Biochemist: Which residue stands out at this site?

Structural biologist: A phenylalanine on one of the target's helices, approached by side chains from two helices of the binder. The target is the No apical meristem-associated C-terminal domain-containing protein of Zizania palustris, possibly just one domain of it. All structures here are computed, and every effect on binding comes from calculation rather than measurement.

Biochemist: The target sequence is MGRKRAKEAANQGGGRVYAEALDYFWTKRKDADDEKERKKEERYAQAYALEQEKLELKKKEVNLRTMLEEERIMAVDISGMPAMQQQFYRNLQDEISARHSIN

The starting design, a 91-residue minibinder, is SEEEEKEKALAIFRKEARELEAEFRKLLRKMRRRGADDPELQKELKRLMKKADAFREKVKETVKELGIDPELDKEILAIKYRVILQIFPPQ

Structure prediction before any mutation:
Amino acid sequence: MGRKRAKEAANQGGGRVYAEALDYFWTKRKDADDEKERKKEERYAQAYALEQEKLELKKKEVNLRTMLEEERIMAVDISGMPAMQQQFYRNLQDEISARHSIN
Amino acid sequence: SEEEEKEKALAIFRKEARELEAEFRKLLRKMRRRGADDPELQKELKRLMKKADAFREKVKETVKELGIDPELDKEILAIKYRVILQIFPPQ
């Protein structure tokens, strides 16, 4: 229901003009309520998307750090270390090798 | 809901991972004060490494069942690697 129709109805009788004006205002109110709800849903969606991006960045950080630390551990020369230190490093080196040899 | 149950399980695992990391940090402080050669502290390191391995297996099983983010497994691995590199730094 537009302004053009309201003006035309005003020339034809007060009852019709009033009904069209009421319909116009109810439509405008519903549109405003719908827009408020849409913006609320948009804010929730934006918050969710931001959280997913943070999780993805954390995954990439953990993966990179893990790869670098694994390379460092595999490169360590343990032959000069005390036996217990050698055992801790050897256990890690064996675990890393097994993970990289997934069949 | 299923999503709420997954989030609760994730929160529990993250809390357990933080507690495990705190135990490792406490051990690292003791080793810096008393020496990494201390036999009692080496036994404690071995115990915490086994605890980390058990927790890793628990996370892997839950990831299979619920499809939860596998990032937790690698966070635990990172704790193990960092602790060994800090306690027994390469020469």
């Amino acid at each position: 229901m537009g302004r053009k129709r309201a003006k035309e109805a005003a020339n034809q009788g007060g009852g019709r003009v009033y009904a069209e004006a009421l319909d116009y205002f109810w439509t405008k109110r519903k549109d405003a309520d719908d827009e408020k709800e849409r913006k609320k849903e948009e804010r929730y969606a934006q918050a969710y998307a931001l959280e997913q991006e943070k999780l993805e960045l954390k995954k990439k950080e953990v993966n990179l750090r893990t790869m670098l630390e694994e390379e460092r551990i595999m490169a360590v020369d343990i032959s000069g270390m005390p036996a217990m230190q050698q055992q801790f490093y050897r256990n890690l080196q064996d675990e890393i090798s097994a993970r990289h040899s997934i069949n | 809901s299923e999503e709420e149950e997954k989030e609760k399980a994730l929160a529990i695992f993250r809390k357990e991972a933080r507690e495990l990391e705190a135990e490792f940090r406490k051990l690292l402080r003791k080793m810096r004060r008393r020496g990494a050669d201390d036999p009692e502290l080496q036994k404690e390191l071995k115990r915490l490494m086994k605890k980390a391995d058990a927790f890793r297996e628990k996370v892997k099983e839950t990831v299979k069942e619920l499809g939860i983010d596998p990032e937790l497994d690698k966070e635990i691995l990172a704790i193990k690697y960092r602790v060994i590199l800090q306690i027994f730094p390469p020469q």

How do they meet?

Structural biologist: That phenylalanine is the target's Phe88, which the binder's second helix touches. The binder's third helix supplies most of the other contacts, with help from the loops at either end.

Biochemist: Start with A78I. What does the binder's alanine touch?

Structural biologist: Ala78, in the third helix, only grazes the target's Arg65, Thr66 and Glu69. The substitution is predicted to strengthen binding, so this candidate becomes the working design. Ile78 rests against Arg65 and Thr66, probably filling space that a methyl group leaves empty. The binder's Lys74 also gains the target's Val62, while its Tyr81 gives up Thr66.

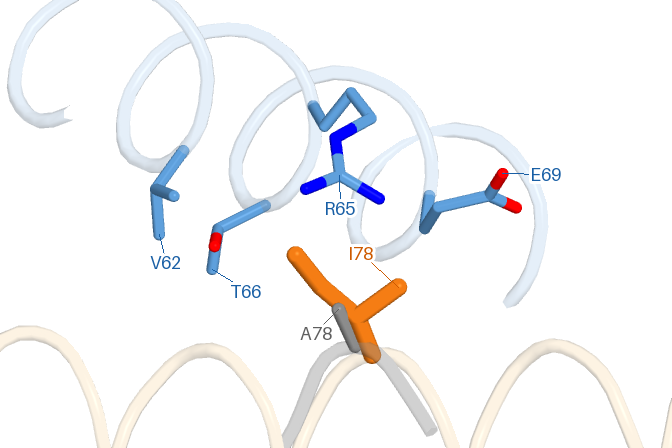
A78I beside the target's Val62, Arg65, Thr66 and Glu69, with the old side chain gray, the new one orange and target residues blue. In every panel, a dashed line is a polar contact in that particular model; the text goes by what most predictions agree on, which may be fewer bonds.

Biochemist: What about Q42R, in the second helix?

Structural biologist: Gln42 brushes the target's Met84 and Phe88. Predicted binding is essentially unchanged, and glutamine stays. Arginine lies against Met84, a neutral partner that offers its charge nothing.

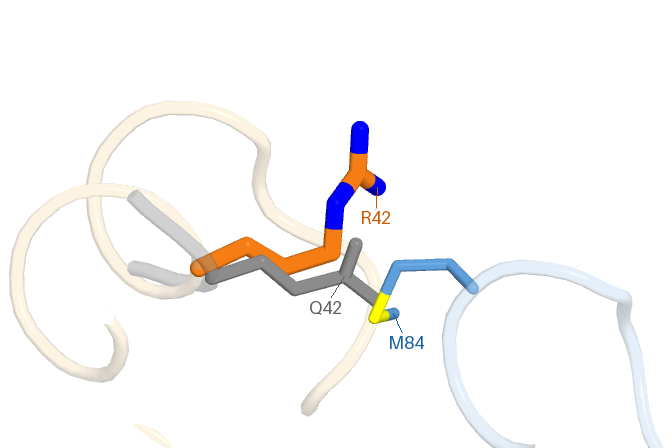
Q42R with the target's Met84.

Biochemist: And Y81N?

Structural biologist: The binder's Tyr81 contacts the target's Glu69, Glu70, Ile73, Leu92 and Ile96, and hydrogen-bonds to Glu70 and Arg99. Asparagine is predicted to weaken binding greatly. Of those partners it keeps only Ile73, apparently being too short to bridge the target's two helices as the ring does.

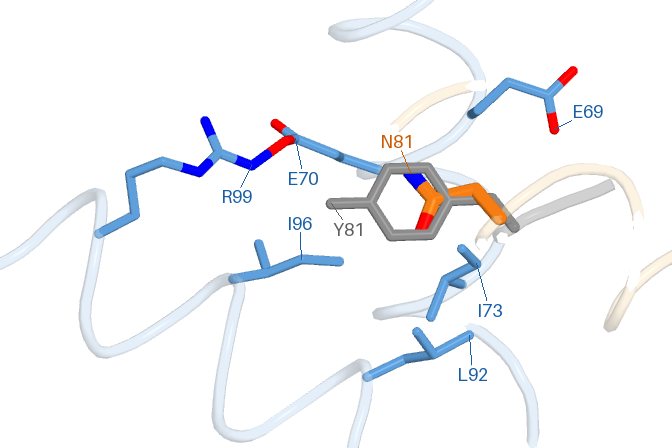
Y81N among the target's Glu69, Glu70, Ile73, Leu92, Ile96 and Arg99.

Biochemist: How does L45F fare?

Structural biologist: Leu45, in the binder's second helix, leans on the target's Phe88. The substitution is predicted to be severely damaging. The new ring still touches Phe88, so the contacts don't explain the loss; it may fit poorly in a space shaped for leucine.

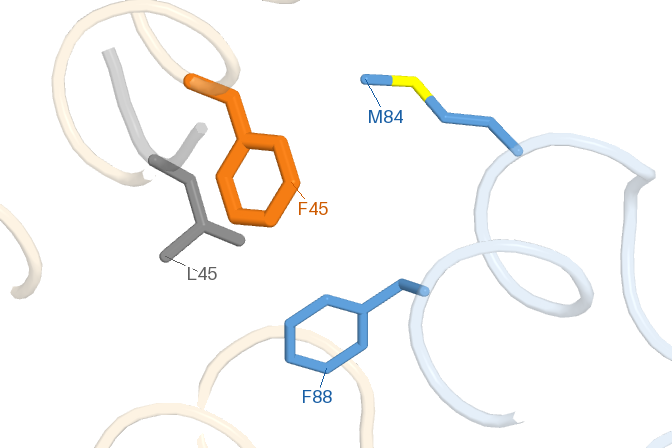
L45F near the target's Met84 and Phe88.

Biochemist: And L45Y at the same position?

Structural biologist: It replaces the same leucine against the target's Phe88, and is predicted to weaken binding sharply. No reliable bound arrangement emerges, so I can't describe new contacts. Both results suggest that an aromatic ring is too bulky here.

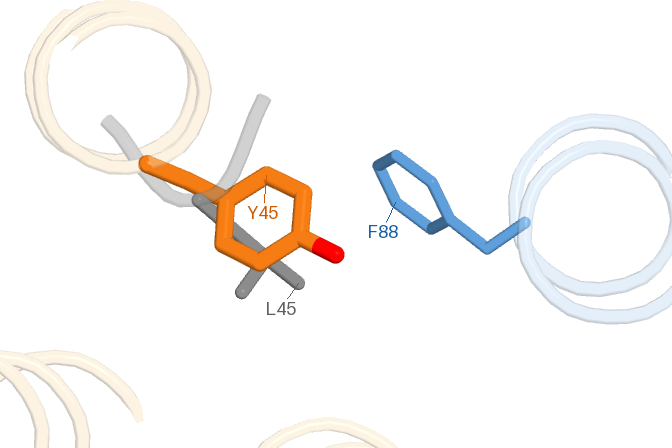
L45Y with the target's Phe88.

Biochemist: What happens with E75I?

Structural biologist: The binder's Glu75 forms a salt bridge with the target's Lys58 and touches Val62. Isoleucine is predicted to be tolerated, without a gain, so it isn't adopted. It keeps the Val62 contact but cannot pair with Lys58, which suggests that this salt bridge contributes little.

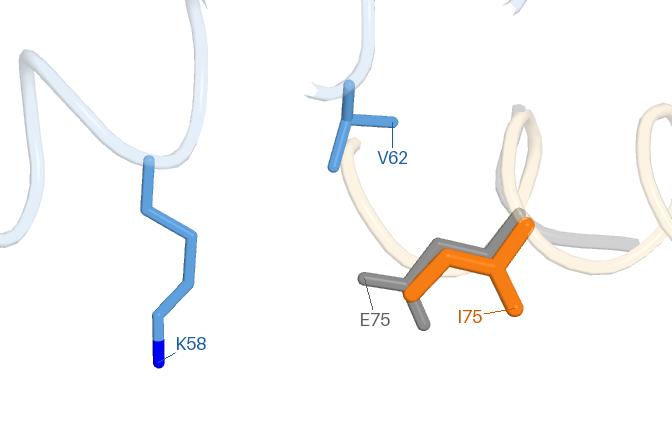
E75I beside the target's Lys58 and Val62.

Biochemist: What does Y81T do?

Structural biologist: It removes the tyrosine that reaches from the target's Glu70 and Ile73 across to Leu92, Ile96 and Arg99. The predicted weakening of binding is large, and the complex cannot be modelled with confidence. Like asparagine, threonine can hydrogen-bond, but it probably lacks the necessary reach and surface.

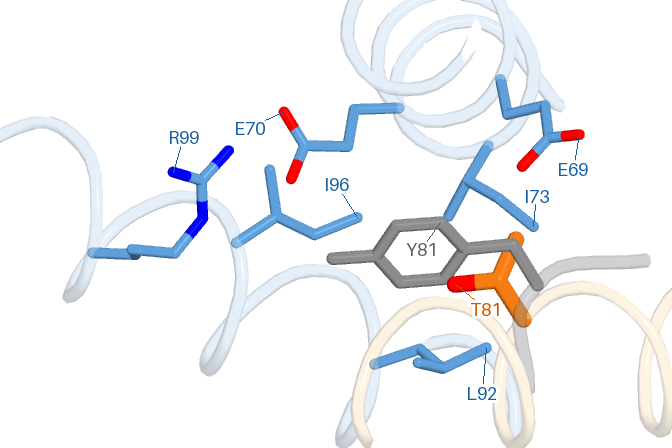
Y81T with the target's Glu69, Glu70, Ile73, Leu92, Ile96 and Arg99.

Biochemist: How about D73E?

Structural biologist: The binder's Asp73, in the third helix, has no persistent target contact. Predicted binding hardly moves, and aspartate remains. Glutamate carries the same charge a little farther out and finds no steady partner either.

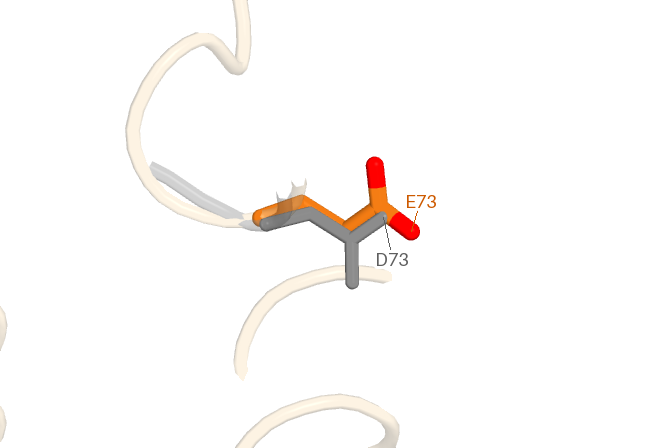
D73E, with no target residue close enough to draw.

Biochemist: And D69W?

Structural biologist: Asp69, in the loop before the binder's third helix, just skims the target's Lys59. Tryptophan is predicted to be advantageous, and joins Ile78 in the working design. It settles against the target's Leu55 and Lys58, where its broad ring plausibly covers the leucine and the lysine's hydrocarbon stem. Neighbors adjust too: the binder's Lys74 picks up Thr66 and nears Arg99, while its Glu75 leaves Val62 and pairs with Arg65. The gain may therefore extend beyond the ring's own contacts.

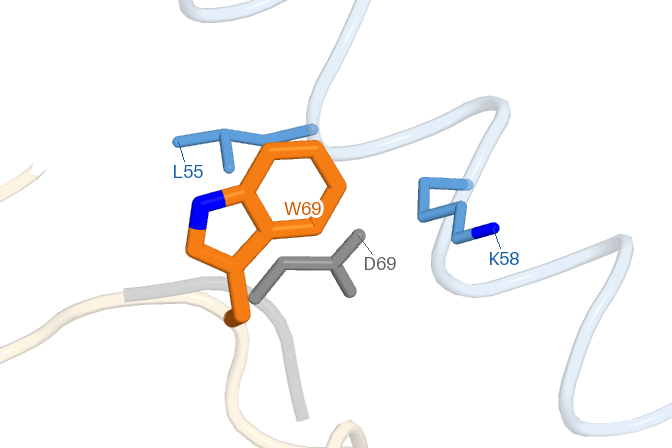
D69W with the target's Leu55 and Lys58, the old binder overlaid on the new pose.

Biochemist: Where does L77F sit?

Structural biologist: In the binder's third helix, where Leu77 lies against the target's Arg99. Phenylalanine is predicted to be highly damaging. Its placement on the target is uncertain, so crowding by the rigid ring is only a possible explanation.

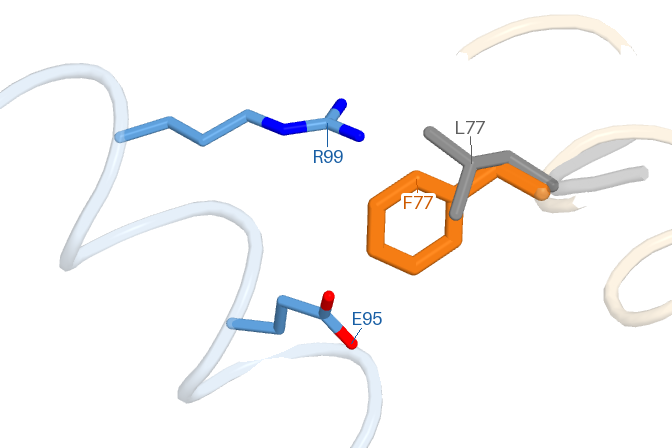
L77F near the target's Glu95 and Arg99.

Biochemist: What about D73E now that the binder carries Trp69?

Structural biologist: Asp73 still makes no lasting contact with the target. The substitution is again predicted to be tolerated, and is not kept. Glutamate remains unpartnered, consistent with a position outside the interface.

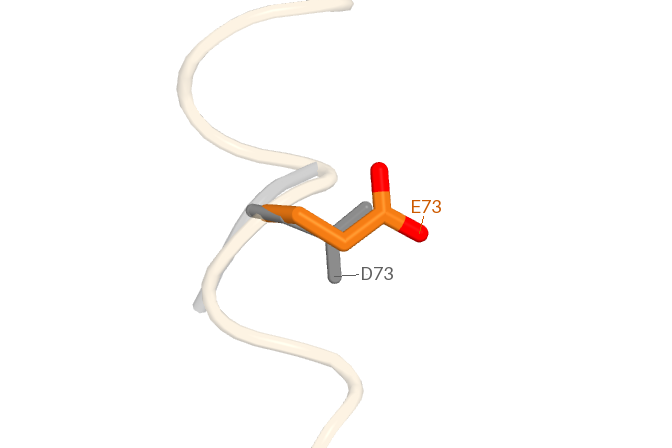
D73E, with no target residue near enough to show.

Biochemist: What does K74S replace?

Structural biologist: The binder's Lys74 lies across the target's Val62 and Thr66 and hydrogen-bonds to Asn63, with its charge near the similarly positive Arg99. Serine is predicted to weaken binding. It scarcely reaches Val62, Asn63 or Thr66, and the binder's Trp69 loses Leu55. Lost packing seems to outweigh any relief from repulsion.

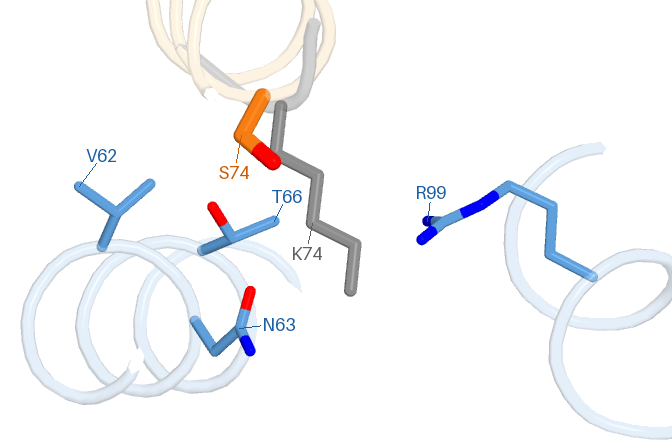
K74S with the target's Val62, Asn63, Thr66 and Arg99.

Biochemist: And K74F?

Structural biologist: Starting from that same lysine on the target's Val62, Asn63 and Thr66, predicted binding comes out about level, so lysine stays. Phenylalanine preserves the Val62 and Thr66 contacts without the hydrogen bond. Trp69 loses Leu55 here too, so that loss is unlikely to explain the serine result. I infer that covering Val62 and Thr66 matters more than charge or hydrogen bonding.

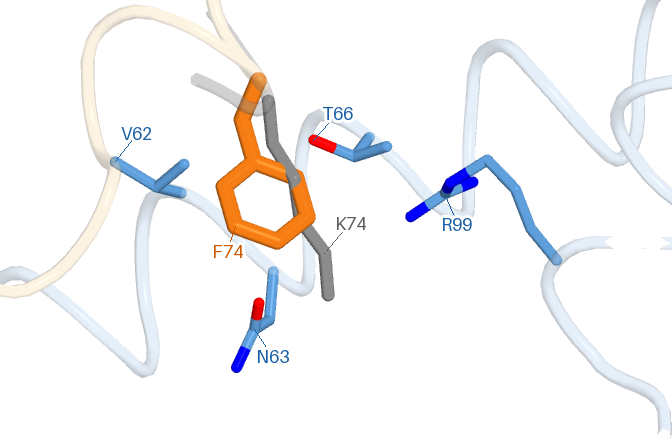
K74F with the target's Val62, Asn63, Thr66 and Arg99.

Biochemist: How does I68M compare?

Structural biologist: Ile68, in the binder's loop next to Trp69, has no regular partner on the target. Methionine is predicted to leave binding much as it is, and isn't carried forward. It finds no partner either, and the contacts gained and lost by other residues have no evident net effect.

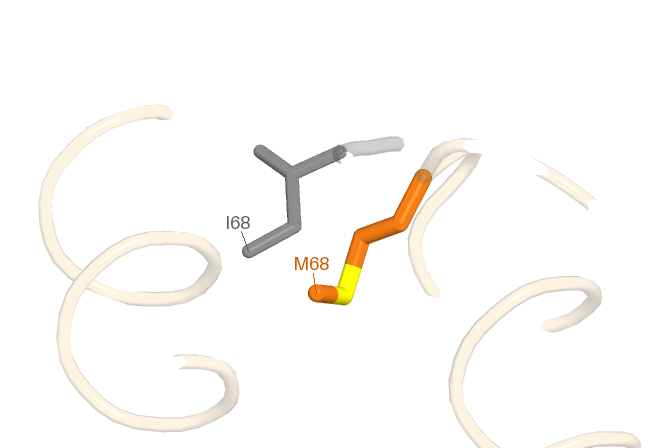
I68M, with no target residue within drawing range.

Biochemist: What about Q42V?

Structural biologist: In the working design, Gln42 rests on the target's Met84. Valine is predicted to be tolerated but no better, so glutamine remains. It touches both Met84 and Phe88, a sensible hydrophobic match, though perhaps too peripheral to count.

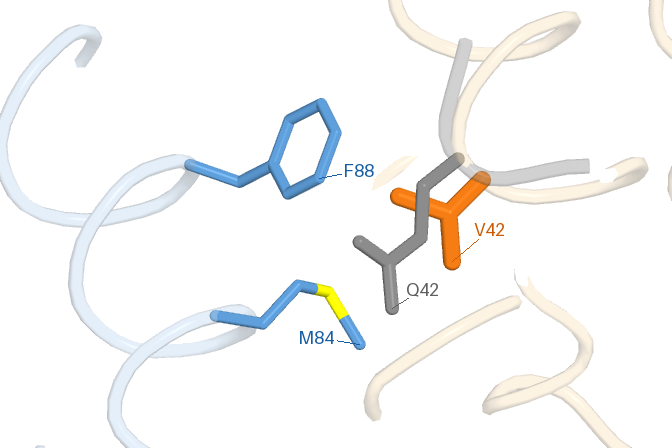
Q42V beside the target's Met84 and Phe88.

Biochemist: And I84Y?

Structural biologist: The binder's Ile84, in the third helix, nestles among the target's Phe88, Tyr89 and Leu92. This candidate is predicted to weaken binding drastically, and yields no trustworthy model of the complex. That hydrophobic patch may have no room for a longer side chain with a polar tip.

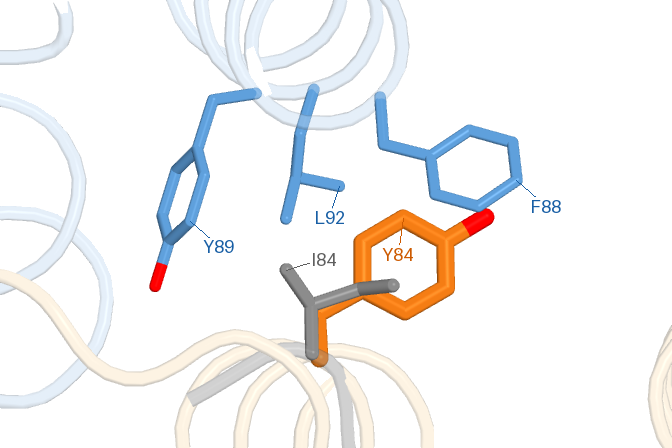
I84Y among the target's Phe88, Tyr89 and Leu92.

Biochemist: What does L77Y give?

Structural biologist: It exchanges the leucine lying against the target's Arg99, and is predicted to be very damaging. Tyrosine touches Glu95 and Arg99 and even hydrogen-bonds to Arg99, so its own contacts don't account for the result. Elsewhere, the binder's Glu75 loses its salt bridge with Arg65, and its Arg14 approaches the target's positive Lys58. Taken with phenylalanine, this suggests that a ring here disturbs how the helix sits.

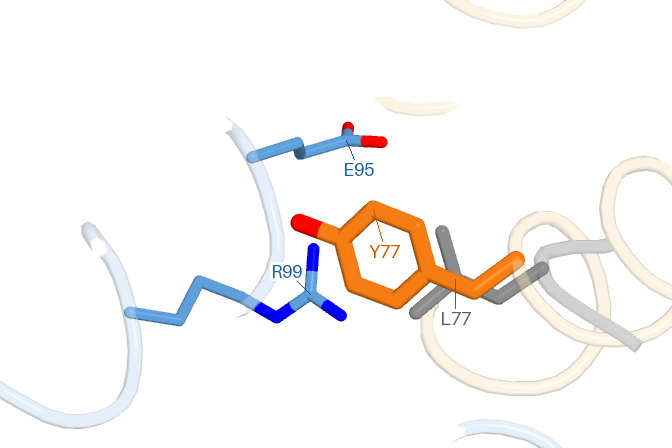
L77Y with the target's Glu95 and Arg99.

Biochemist: How about K80E?

Structural biologist: The binder's Lys80 makes a salt bridge with the target's Glu95. Reversing the charge is predicted to weaken binding substantially. No dependable pose is found, but the likely cause is attraction turning into repulsion, especially as the binder's Asp53 already sits near Glu95.

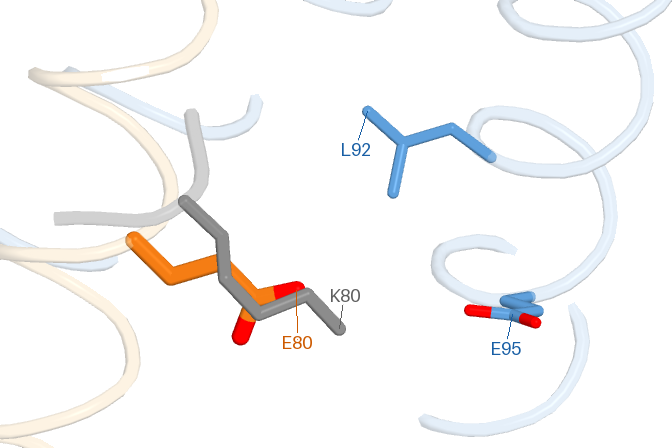
K80E near the target's Leu92 and Glu95.

Biochemist: And Q42H?

Structural biologist: Gln42 is still against the target's Met84. Histidine makes no appreciable difference to predicted binding and is not retained. It reaches Met84 and Phe88, as valine does. With arginine also neutral in effect, this position appears permissive.

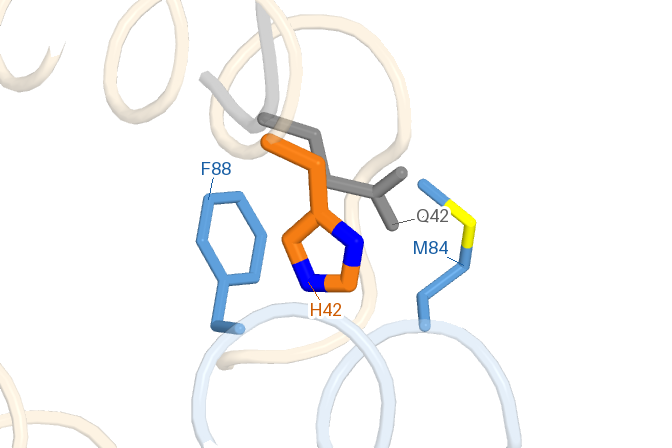
Q42H beside the target's Met84 and Phe88.

Biochemist: Which design comes out best overall?

Structural biologist: The one carrying A78I+D69W. It is predicted to bind far more strongly than the starting design, and its interface is modelled with confidence.

Its sequence is SEEEEKEKALAIFRKEARELEAEFRKLLRKMRRRGADDPELQKELKRLMKKADAFREKVKETVKELGIWPELDKEILIIKYRVILQIFPPQ

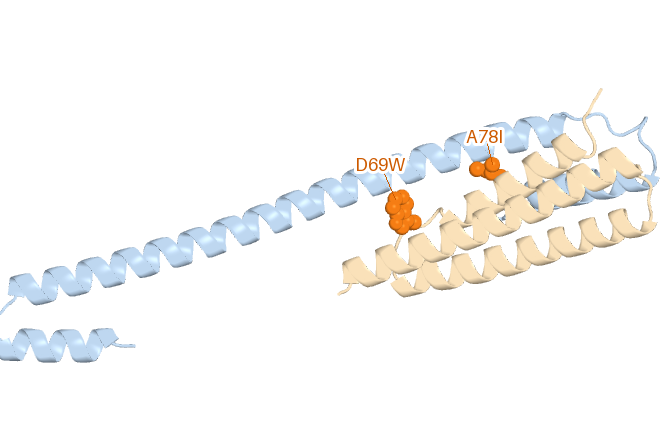
The whole final complex, with the target pale blue, the binder pale orange and the side chains that differ from the start as orange spheres.

Biochemist: So what does this target want from a binder?

Structural biologist: The predictions favor a helix anchored by Tyr81, which spans the target's two helices and hydrogen-bonds to Glu70 and Arg99. Around it they favor aliphatic side chains: Ile84 against the target's Phe88, Tyr89 and Leu92, Leu45 against Phe88, and Leu77 against Arg99. Lys80 supplies a positive charge facing the target's Glu95, and binder position 74 seems to need enough bulk to cover Val62 and Thr66, which either lysine or phenylalanine provides.

Both predicted gains come from enlarging a small residue that hardly reaches the target: Ile78 meets Arg65 and Thr66, and Trp69 meets Leu55 and Lys58. Binder positions 42, 68, 73 and 75 accept the replacements tried, with no predicted benefit. The predictions argue against aromatic rings at binder positions 45, 77 and 84, small polar residues at 74 and 81, and a negative charge at 80.